The target was an AraC/XylS-type helix-turn-helix domain-containing protein from Hyphomicrobiales, and the sequence used may represent only one domain of it. The binder was a nanobody (VHH), numbered here sequentially along its chain rather than by an antibody convention.

Target sequence: MSLRSFTRHFKKKTGTTFTQRLLNHRLAAAQRLLETSSCSIEQVADLAGFGSTVSLRQHFTRAFSISPASYRRQFKSSPISEAA

Starting nanobody sequence: QVQLVESGGGLVQAGGSLRLSCAASGFTTNVWRMEWYRQAPGKEREGLAWISSSGHGTRYADSVKGRFTISRDNAKNTVYLQMNSLKPEDTAVYYCNVRKFISDSTVKNYWGQGTQVTVSA

The predicted pose of the binder on its target:
């Protein structure tokens, strides 16, 4: 199956290119991991399917205007205090 | 231009429920964090609930944990606060606050005008 034929088939089923749909999925997975876990940035890149921290950082920053590490820091720092 | 509009406030009897909404307009991305605050007469402003950009991370103040639920609908750019088991001490003006990430070191804060919640005994 040619790449062009595969892309046409996938777009017919989803309304977007396979490449863009896959990137969106990976970005959403990275966001969840950064917000809800203590995984390292390397682990986030691996678990979200980016293959490297460079790839994660590059795509994440383009999409969200903030690096993965800074994104996590912003969600760890909360003005809502837990009781204590 | 960025605008936040709270709605859903009103008068309710103790034990009742209300659902507050915060509709955001003028935002172009989902990369922002939402918080609910309240301020009662003669008291300091209190942070109540926090929700992450994806909607998967949440945090609650102990005074509302178990009674209030924060959620968001990113397709509508709207964040909700479901308030159950309301008590007279929940009477306050409720505000939403949005934190938008501009860069690694820059966050902008936006505030709504507030919505009144009054809980009668």
């Amino acid at each position: 199956m040619s790449l062009r034929s595969f892309t046409r088939h996938f777009k017919k089923k989803t309304g977007t290119t396979f490449t863009q749909r896959l990137l969106n999925h990976r970005l959403a997975a990275a966001q969840r991991l950064l917000e809800t876990s203590s995984c390292s940035i390397e682990q986030v890149a691996d678990l979200a399917g980016f293959g490297s921290t460079v790839s994660l950082r590059q795509h994440f920053t383009r999409a969200f205007s903030i690096s993965p590490a800074s994104y996590r820091r912003q969600f760890k720092s909360s003005p809502i205090s837990e009781a204590a | 231009q960025v605008q936040l509009v709270e709605s859903g406030g009103g008068l309710v009897q103790a034990g009742g429920s209300l659902r507050l909404s915060c509709a955001a307009s003028g935002f172009t991305t989902n990369v922002w964090r939402m918080e609910w605050y309240r301020q009662a007469p003669g008291k300091e402003r209190e942070g109540l609930a926090w929700i992450s950009s994806s909607g998967h991370g949440t945090r609650y103040a102990d005074s509302v944990k178990g009674r209030f639920t924060i959620s968001r609908d990113n397709a509508k750019n709207t964040v909700y606060l479901q308030m159950n088991s309301l008590k007279p001490e929940d009477t306050a003006v409720y505000y939403c606050n949005v934190r938008k990430f501009i860069s690694d070191s820059t966050v902008k804060n936006y505030w709504g005008q507030g919505t009144q919640v009054t809980v009668s005994a």

The site on the target comprised helical residues Q31, R32, E35, T36, A63, F64, S70, Y71 and R73 to K76, together with loop residues S65 to S67 and S77 to I80. Every structure and binding outcome described here was predicted by computation, not measured. Each candidate was made from the best design up to that point, termed the current lead, and compared with it.

With S52→G in CDR2, the binder likely ranked above the starting design in predicted binding. The starting design had no reliable placement on the target, whereas the candidate adopted a defined pose with G52 lying lightly against target E35, Y71 and F75. Removing the serine side chain may have let the loop approach these residues more closely. G52 was carried forward.

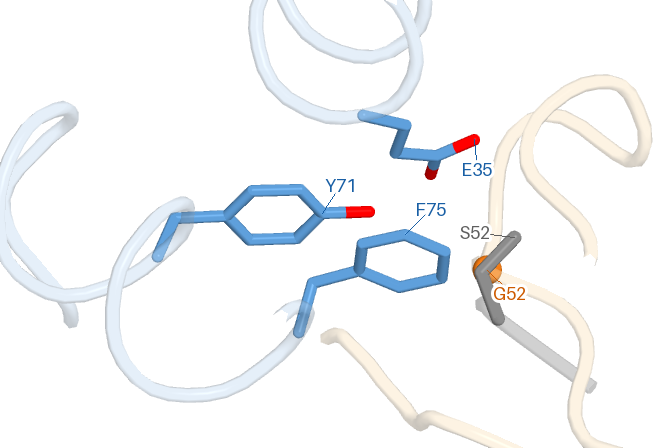
S52→G near target E35, Y71 and F75, with the old side chain in gray, the new one in orange and target residues in blue. Throughout, dashed lines are the polar contacts of just the one model drawn; the text follows the consensus of the predictions, so the two can differ.

For V107→A in CDR3, predicted binding was essentially unchanged relative to the current lead. Valine had packed against target Q74, which the shorter alanine only grazed, while binder R59 gained contact with target K76. The valine packing may have been worth little, or its loss may have been offset. V107 was retained.

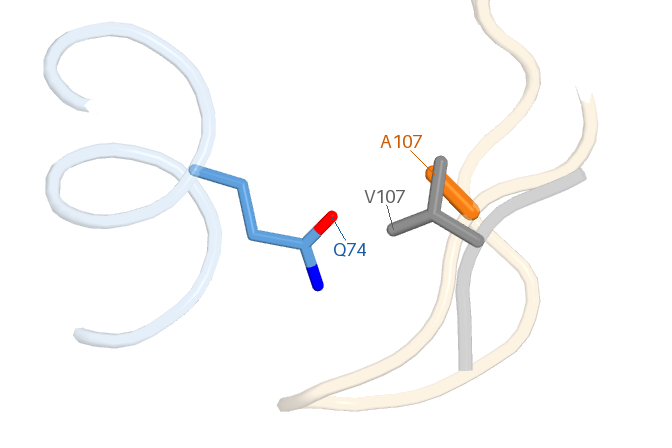
V107→A beside target Q74.

I51→V/G55→L/F101→W was flagged as probably binding far more loosely than the current lead. In CDR2, I51 had skimmed target F75 and G55 had skimmed target E35, while F101 in CDR3 had packed against target I66, Y71 and Q74. The candidate could not be placed with confidence. Leucine or the larger tryptophan ring could have crowded the interface, but this candidate did not separate the edits.

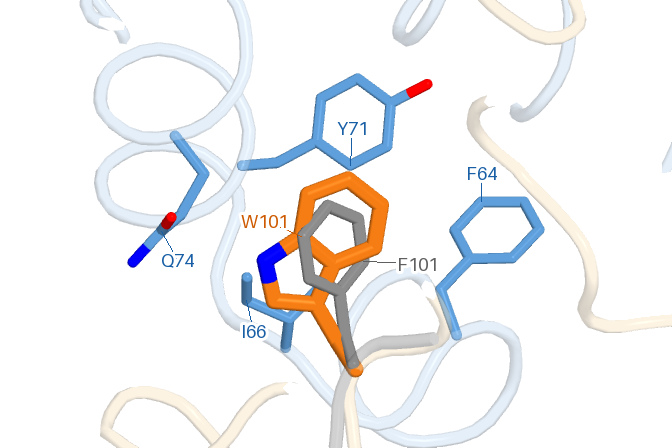
F101→W among target F64, I66, Y71 and Q74.

With S54→P in CDR2, the binder likely ranked below the current lead in predicted binding. S54 had rested against target Q31 and R32 and hydrogen-bonded to target E35 through both backbone and side chain. Proline has neither a hydroxyl nor a backbone NH to offer a carboxylate, and it restricts loop geometry, which plausibly explained why no dependable pose remained.

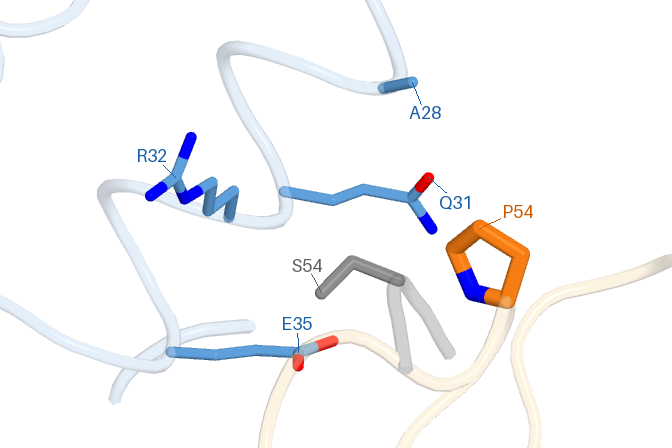
S54→P near target A28, Q31, R32 and E35.

For N30→L in CDR1, predicted binding was weakened relative to the current lead. N30 had made only marginal contact with target S65, whereas L30 formed a backbone hydrogen bond to target Q31. These contacts did not explain the decline, and N30 was retained.

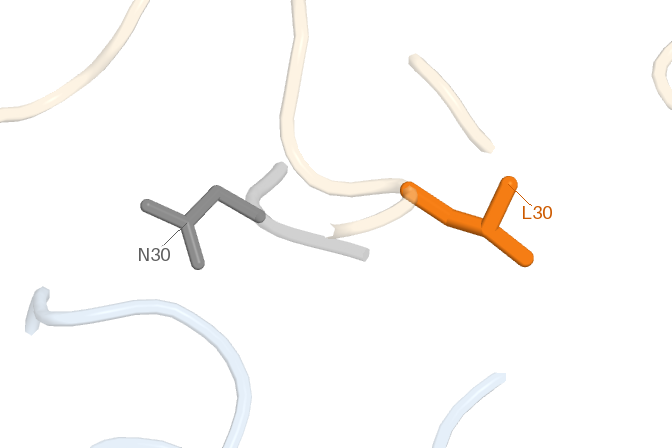
N30→L, with the old binder laid onto the new pose and no target residue close enough to be drawn.

I51→D/I102→M/D104→N was flagged as probably a much looser binder than the current lead. I51 and the CDR3 residue I102 had only brushed target F75 and S65, respectively. D104, also in CDR3, had hydrogen-bonded to the backbone and side chain of target S67 and packed against target S70. No reliable pose was obtained. Neutralizing this hydrogen-bond acceptor may have been costly, but so may introducing a charge at position 51, which usually faces the nanobody core.

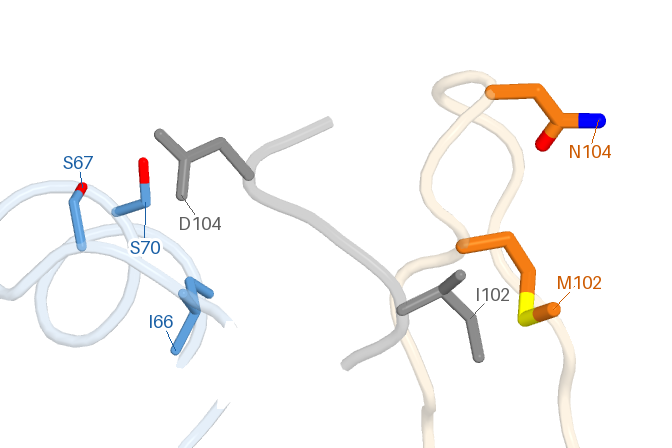
D104→N and I102→M near target I66, S67 and S70, with the candidate laid onto the earlier design's pose.

With G55→L alone, the binder likely ranked below the current lead in modelled binding. The glycine had lain at the edge of target E35, and with leucine the pose became uncertain. So slight a contact suggested that glycine mattered more for the shape of the CDR2 turn, where it permits backbone angles that leucine disfavors. This edit may therefore have contributed to the larger decline of I51→V/G55→L/F101→W.

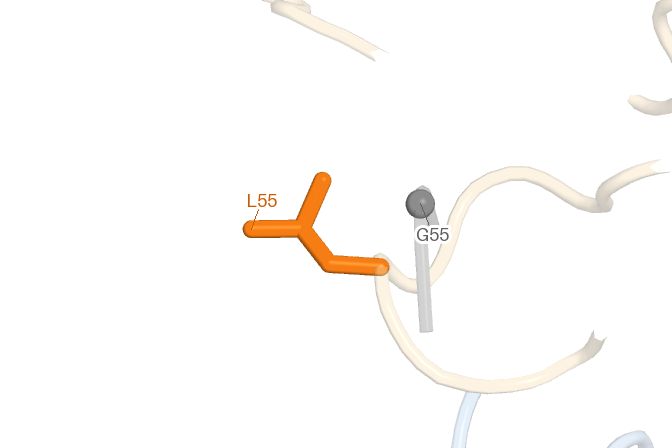
G55→L, with no target residue close enough to be drawn.

For G52→N, predicted binding was greatly weakened relative to the current lead. The light contacts of glycine with target E35, Y71 and F75 gave way to an unresolved pose. As with the original serine, a polar side chain appeared hard to accommodate where CDR2 approached the target so closely.

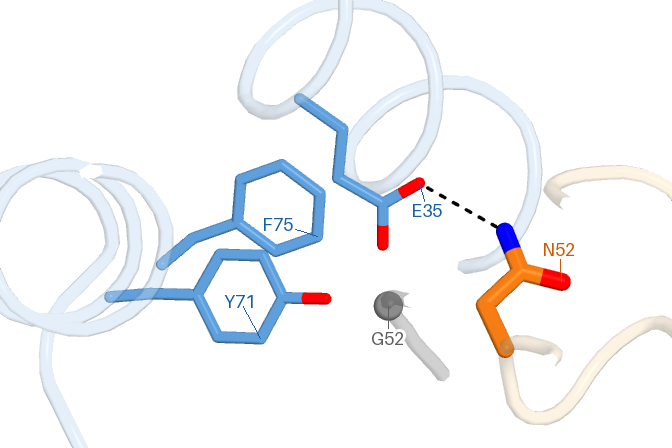
G52→N beside target E35, Y71 and F75.

G52→T was flagged as probably binding more loosely than the current lead. Unlike glycine, threonine hydrogen-bonded to target E35 and packed against it and F75. The binder's own E35 also gained contact with target P79, and D104 with target S67. However, binder R33 lost its hydrogen bond to the target F75 backbone, Y37 lost its packing on target I80, and S54 its packing on target Q31. A side chain could thus fit at position 52, but apparently by shifting the wider interface. G52 was retained.

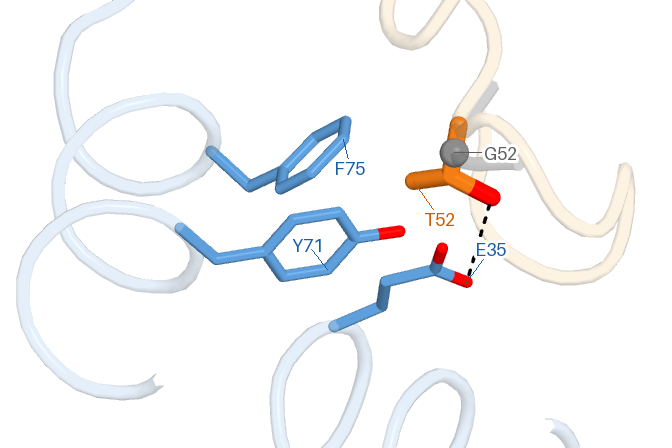
G52→T beside target E35, Y71 and F75.

With G52→S/F101→V/D104→G, the binder likely ranked far below the current lead in predicted binding, and it had no trustworthy pose. The edits restored the starting serine beside target E35, removed the ring that had packed on target I66, Y71 and Q74, and deleted the carboxylate that had engaged target S67. Each was a plausible liability, although their shares could not be apportioned.

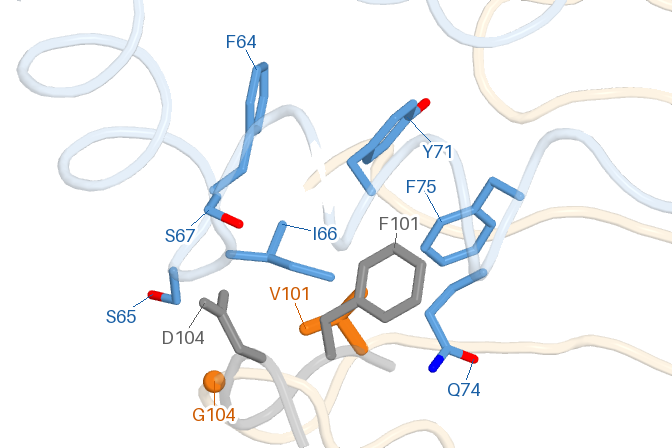
F101→V and D104→G near target F64, S65, I66, S67, Y71, Q74 and F75.

For V31→L/G52→D/S103→L, predicted binding was sharply weakened relative to the current lead. V31 in CDR1 had packed against target F64 and Y71, and S103 in CDR3 had lightly touched target S65 and I66. The candidate lacked a settled pose. Aspartate at position 52 would have put a negative charge near target E35, making repulsion a reasonable suspect, though either leucine could also have interfered.

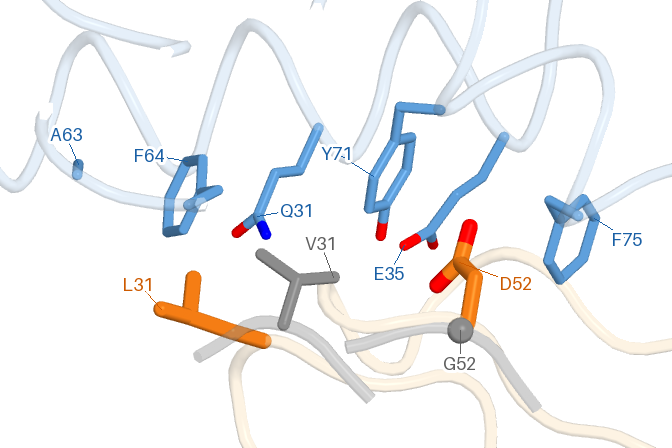
V31→L and G52→D near target Q31, E35, A63, F64, Y71 and F75, with the candidate laid onto the earlier design's pose.

S54→R/R99→I/F101→L was flagged as probably a far weaker binder than the current lead. It replaced the serine bonded to target E35, a CDR3 arginine that grazed target P79, and the phenylalanine lying against target I66, Y71 and Q74. No confident placement emerged. Although arginine can pair with glutamate, at position 54 it would also have brought bulk and like charge toward target R32. The responsible edit was not isolated.

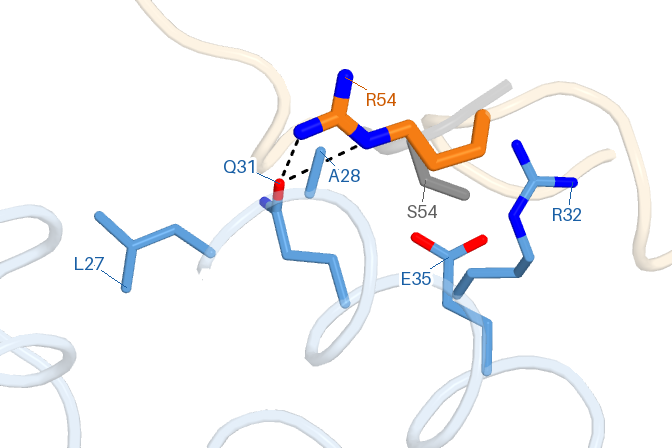
S54→R near target L27, A28, Q31, R32 and E35.

With S103→T, the binder likely ranked alongside the current lead in predicted binding. Both residues made only glancing contact with target S65 and I66, so the added methyl group seemed to find neither useful packing nor an obstacle. The edit was not adopted.

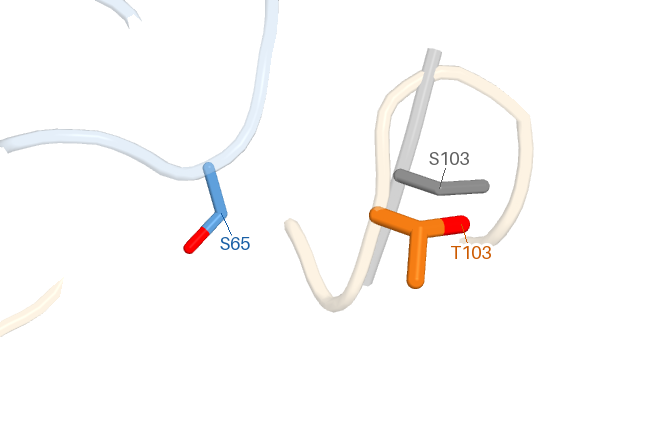
S103→T near target S65.

For G47→N in the framework, predicted binding was greatly improved relative to the current lead. Glycine had made no consistent target contact, whereas asparagine packed against target P79. In CDR3, R99 gained hydrogen bonds to target S77 and the S78 backbone, and the D104 backbone gained one to target R73, although D104 lost its bond to the target S67 side chain. Filling the space beside P79 may have steadied this target loop against the nanobody, with effects reaching beyond the edited residue. N47 was carried forward.

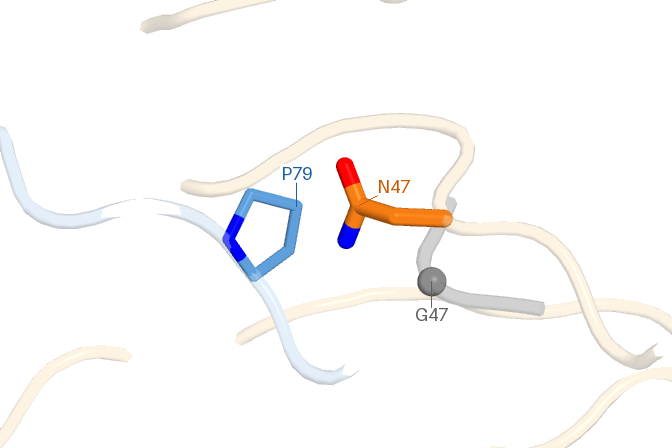
G47→N beside target P79.

V31→T/S103→N/N109→F was flagged as probably binding more tightly than the current lead. T31, similar in shape to valine, preserved the packing on target F64 and Y71. N103 formed a backbone hydrogen bond to target Q74 in place of serine's light contacts with S65 and I66. F109 in CDR3 packed on target I80 as asparagine had, but offered a larger nonpolar surface, which may have suited isoleucine better.

Elsewhere, binder N30 gained a backbone hydrogen bond to target Q31, F101 gained packing on target F75, and D104 recovered its bond to target S67. Hydrogen bonds from binder R33 to the target Q74 backbone, W50 to the target F75 backbone and R99 to target S77 were lost. All three edits were carried forward, with none credited individually.

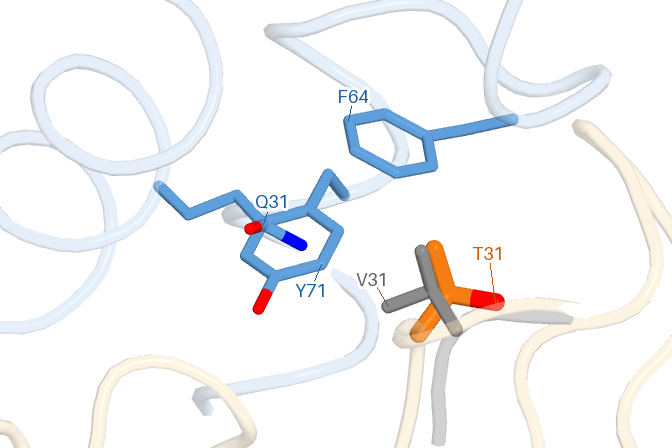
V31→T near target Q31, F64 and Y71.

With N30→S, the binder likely ranked far below the current lead in predicted binding. The backbone hydrogen bond from position 30 to target Q31 disappeared, leaving serine without a persistent contact. Binder R33 regained its bond to the target Q74 backbone, but the N103 backbone lost its bond to target Q74, and the D104 backbone those to target R73 and Q74. Because leucine had also fared worse here, asparagine may have supported a CDR1 conformation on which the wider pose depended.

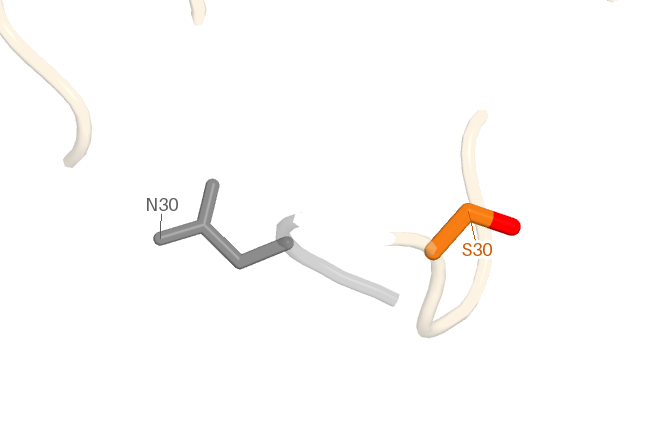
N30→S, with the old binder laid onto the new pose and no target residue close enough to be drawn.

For the reversion N103→S, predicted binding was about the same as for the current lead. Serine kept the backbone hydrogen bond to target Q74, showing that it did not require the asparagine side chain. The earlier gain therefore probably came from V31→T, N109→F or both. N103 was retained.

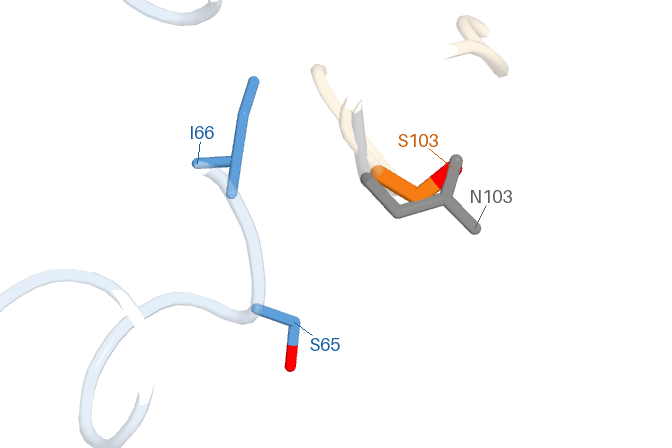
N103→S near target S65 and I66.

S53→L in CDR2 was flagged as probably binding much more loosely than the current lead. Leucine kept serine's backbone hydrogen bond to target E35, added one to target Y71, and packed against target Q31, F64 and Y71. Binder R33 gained a bond to the target Q74 backbone, while F101 and D104 gained packing on target I66 and S67, respectively. In CDR1, however, N30 lost its bond to target Q31, T31 its packing on target Y71, and R33 its packing on target F75. The leucine appeared to compete for surface that CDR1 already used, so its new contacts came at a net cost.

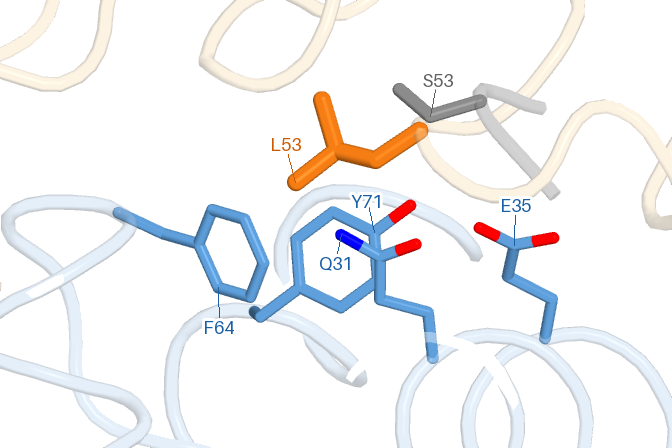
S53→L among target Q31, E35, F64 and Y71.

The best design overall carried V31→T/G47→N/S52→G/S103→N/N109→F. It had a confidently modelled interface and was predicted to bind far better than the starting design.

Final nanobody sequence: QVQLVESGGGLVQAGGSLRLSCAASGFTTNTWRMEWYRQAPGKERENLAWIGSSGHGTRYADSVKGRFTISRDNAKNTVYLQMNSLKPEDTAVYYCNVRKFINDSTVKFYWGQGTQVTVSA

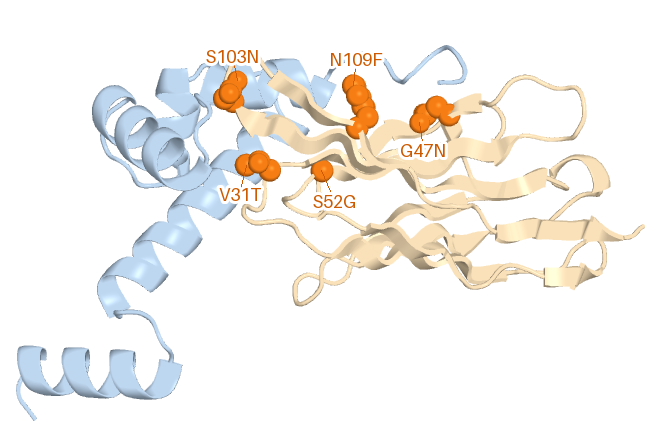
The whole final complex, with the target in pale blue, the binder in pale orange and side chains differing from the start as orange spheres.

Taken together, the predictions favored a compact CDR2 around target E35, with hydrogen bonds from the backbones of binder S53, S54 and G57 and the hydroxyl of S54, and with H56 against target R32. Glycine was preferred at positions 52 and 55. In CDR1, they favored asparagine at position 30 and a small branched residue at position 31 against target F64 and Y71, while R33 engaged target F75 and S77.

The favored CDR3 placed the F101 ring on target Y71, Q74 and F75, directed R99 to the target S78 backbone, and used D104 to bond with target S67, S70, R73 and Q74. These three residues were changed only in combinations, so their individual requirements remained tentative. Target P79 and I80 were covered by binder Y37, N47, W50, F109 and W111, a largely aromatic surface where asparagine in place of G47 gave a large predicted gain. Position 103 accepted small polar residues, and position 107 accepted valine or alanine.

The predictions disfavored the side chains tried at position 52, leucine at 53 or 55, proline at 54, and leucine or serine at 30. They also argued against judging an edit by its local contacts alone, since new packing at positions 52 and 53 coincided with losses elsewhere and weaker predicted binding.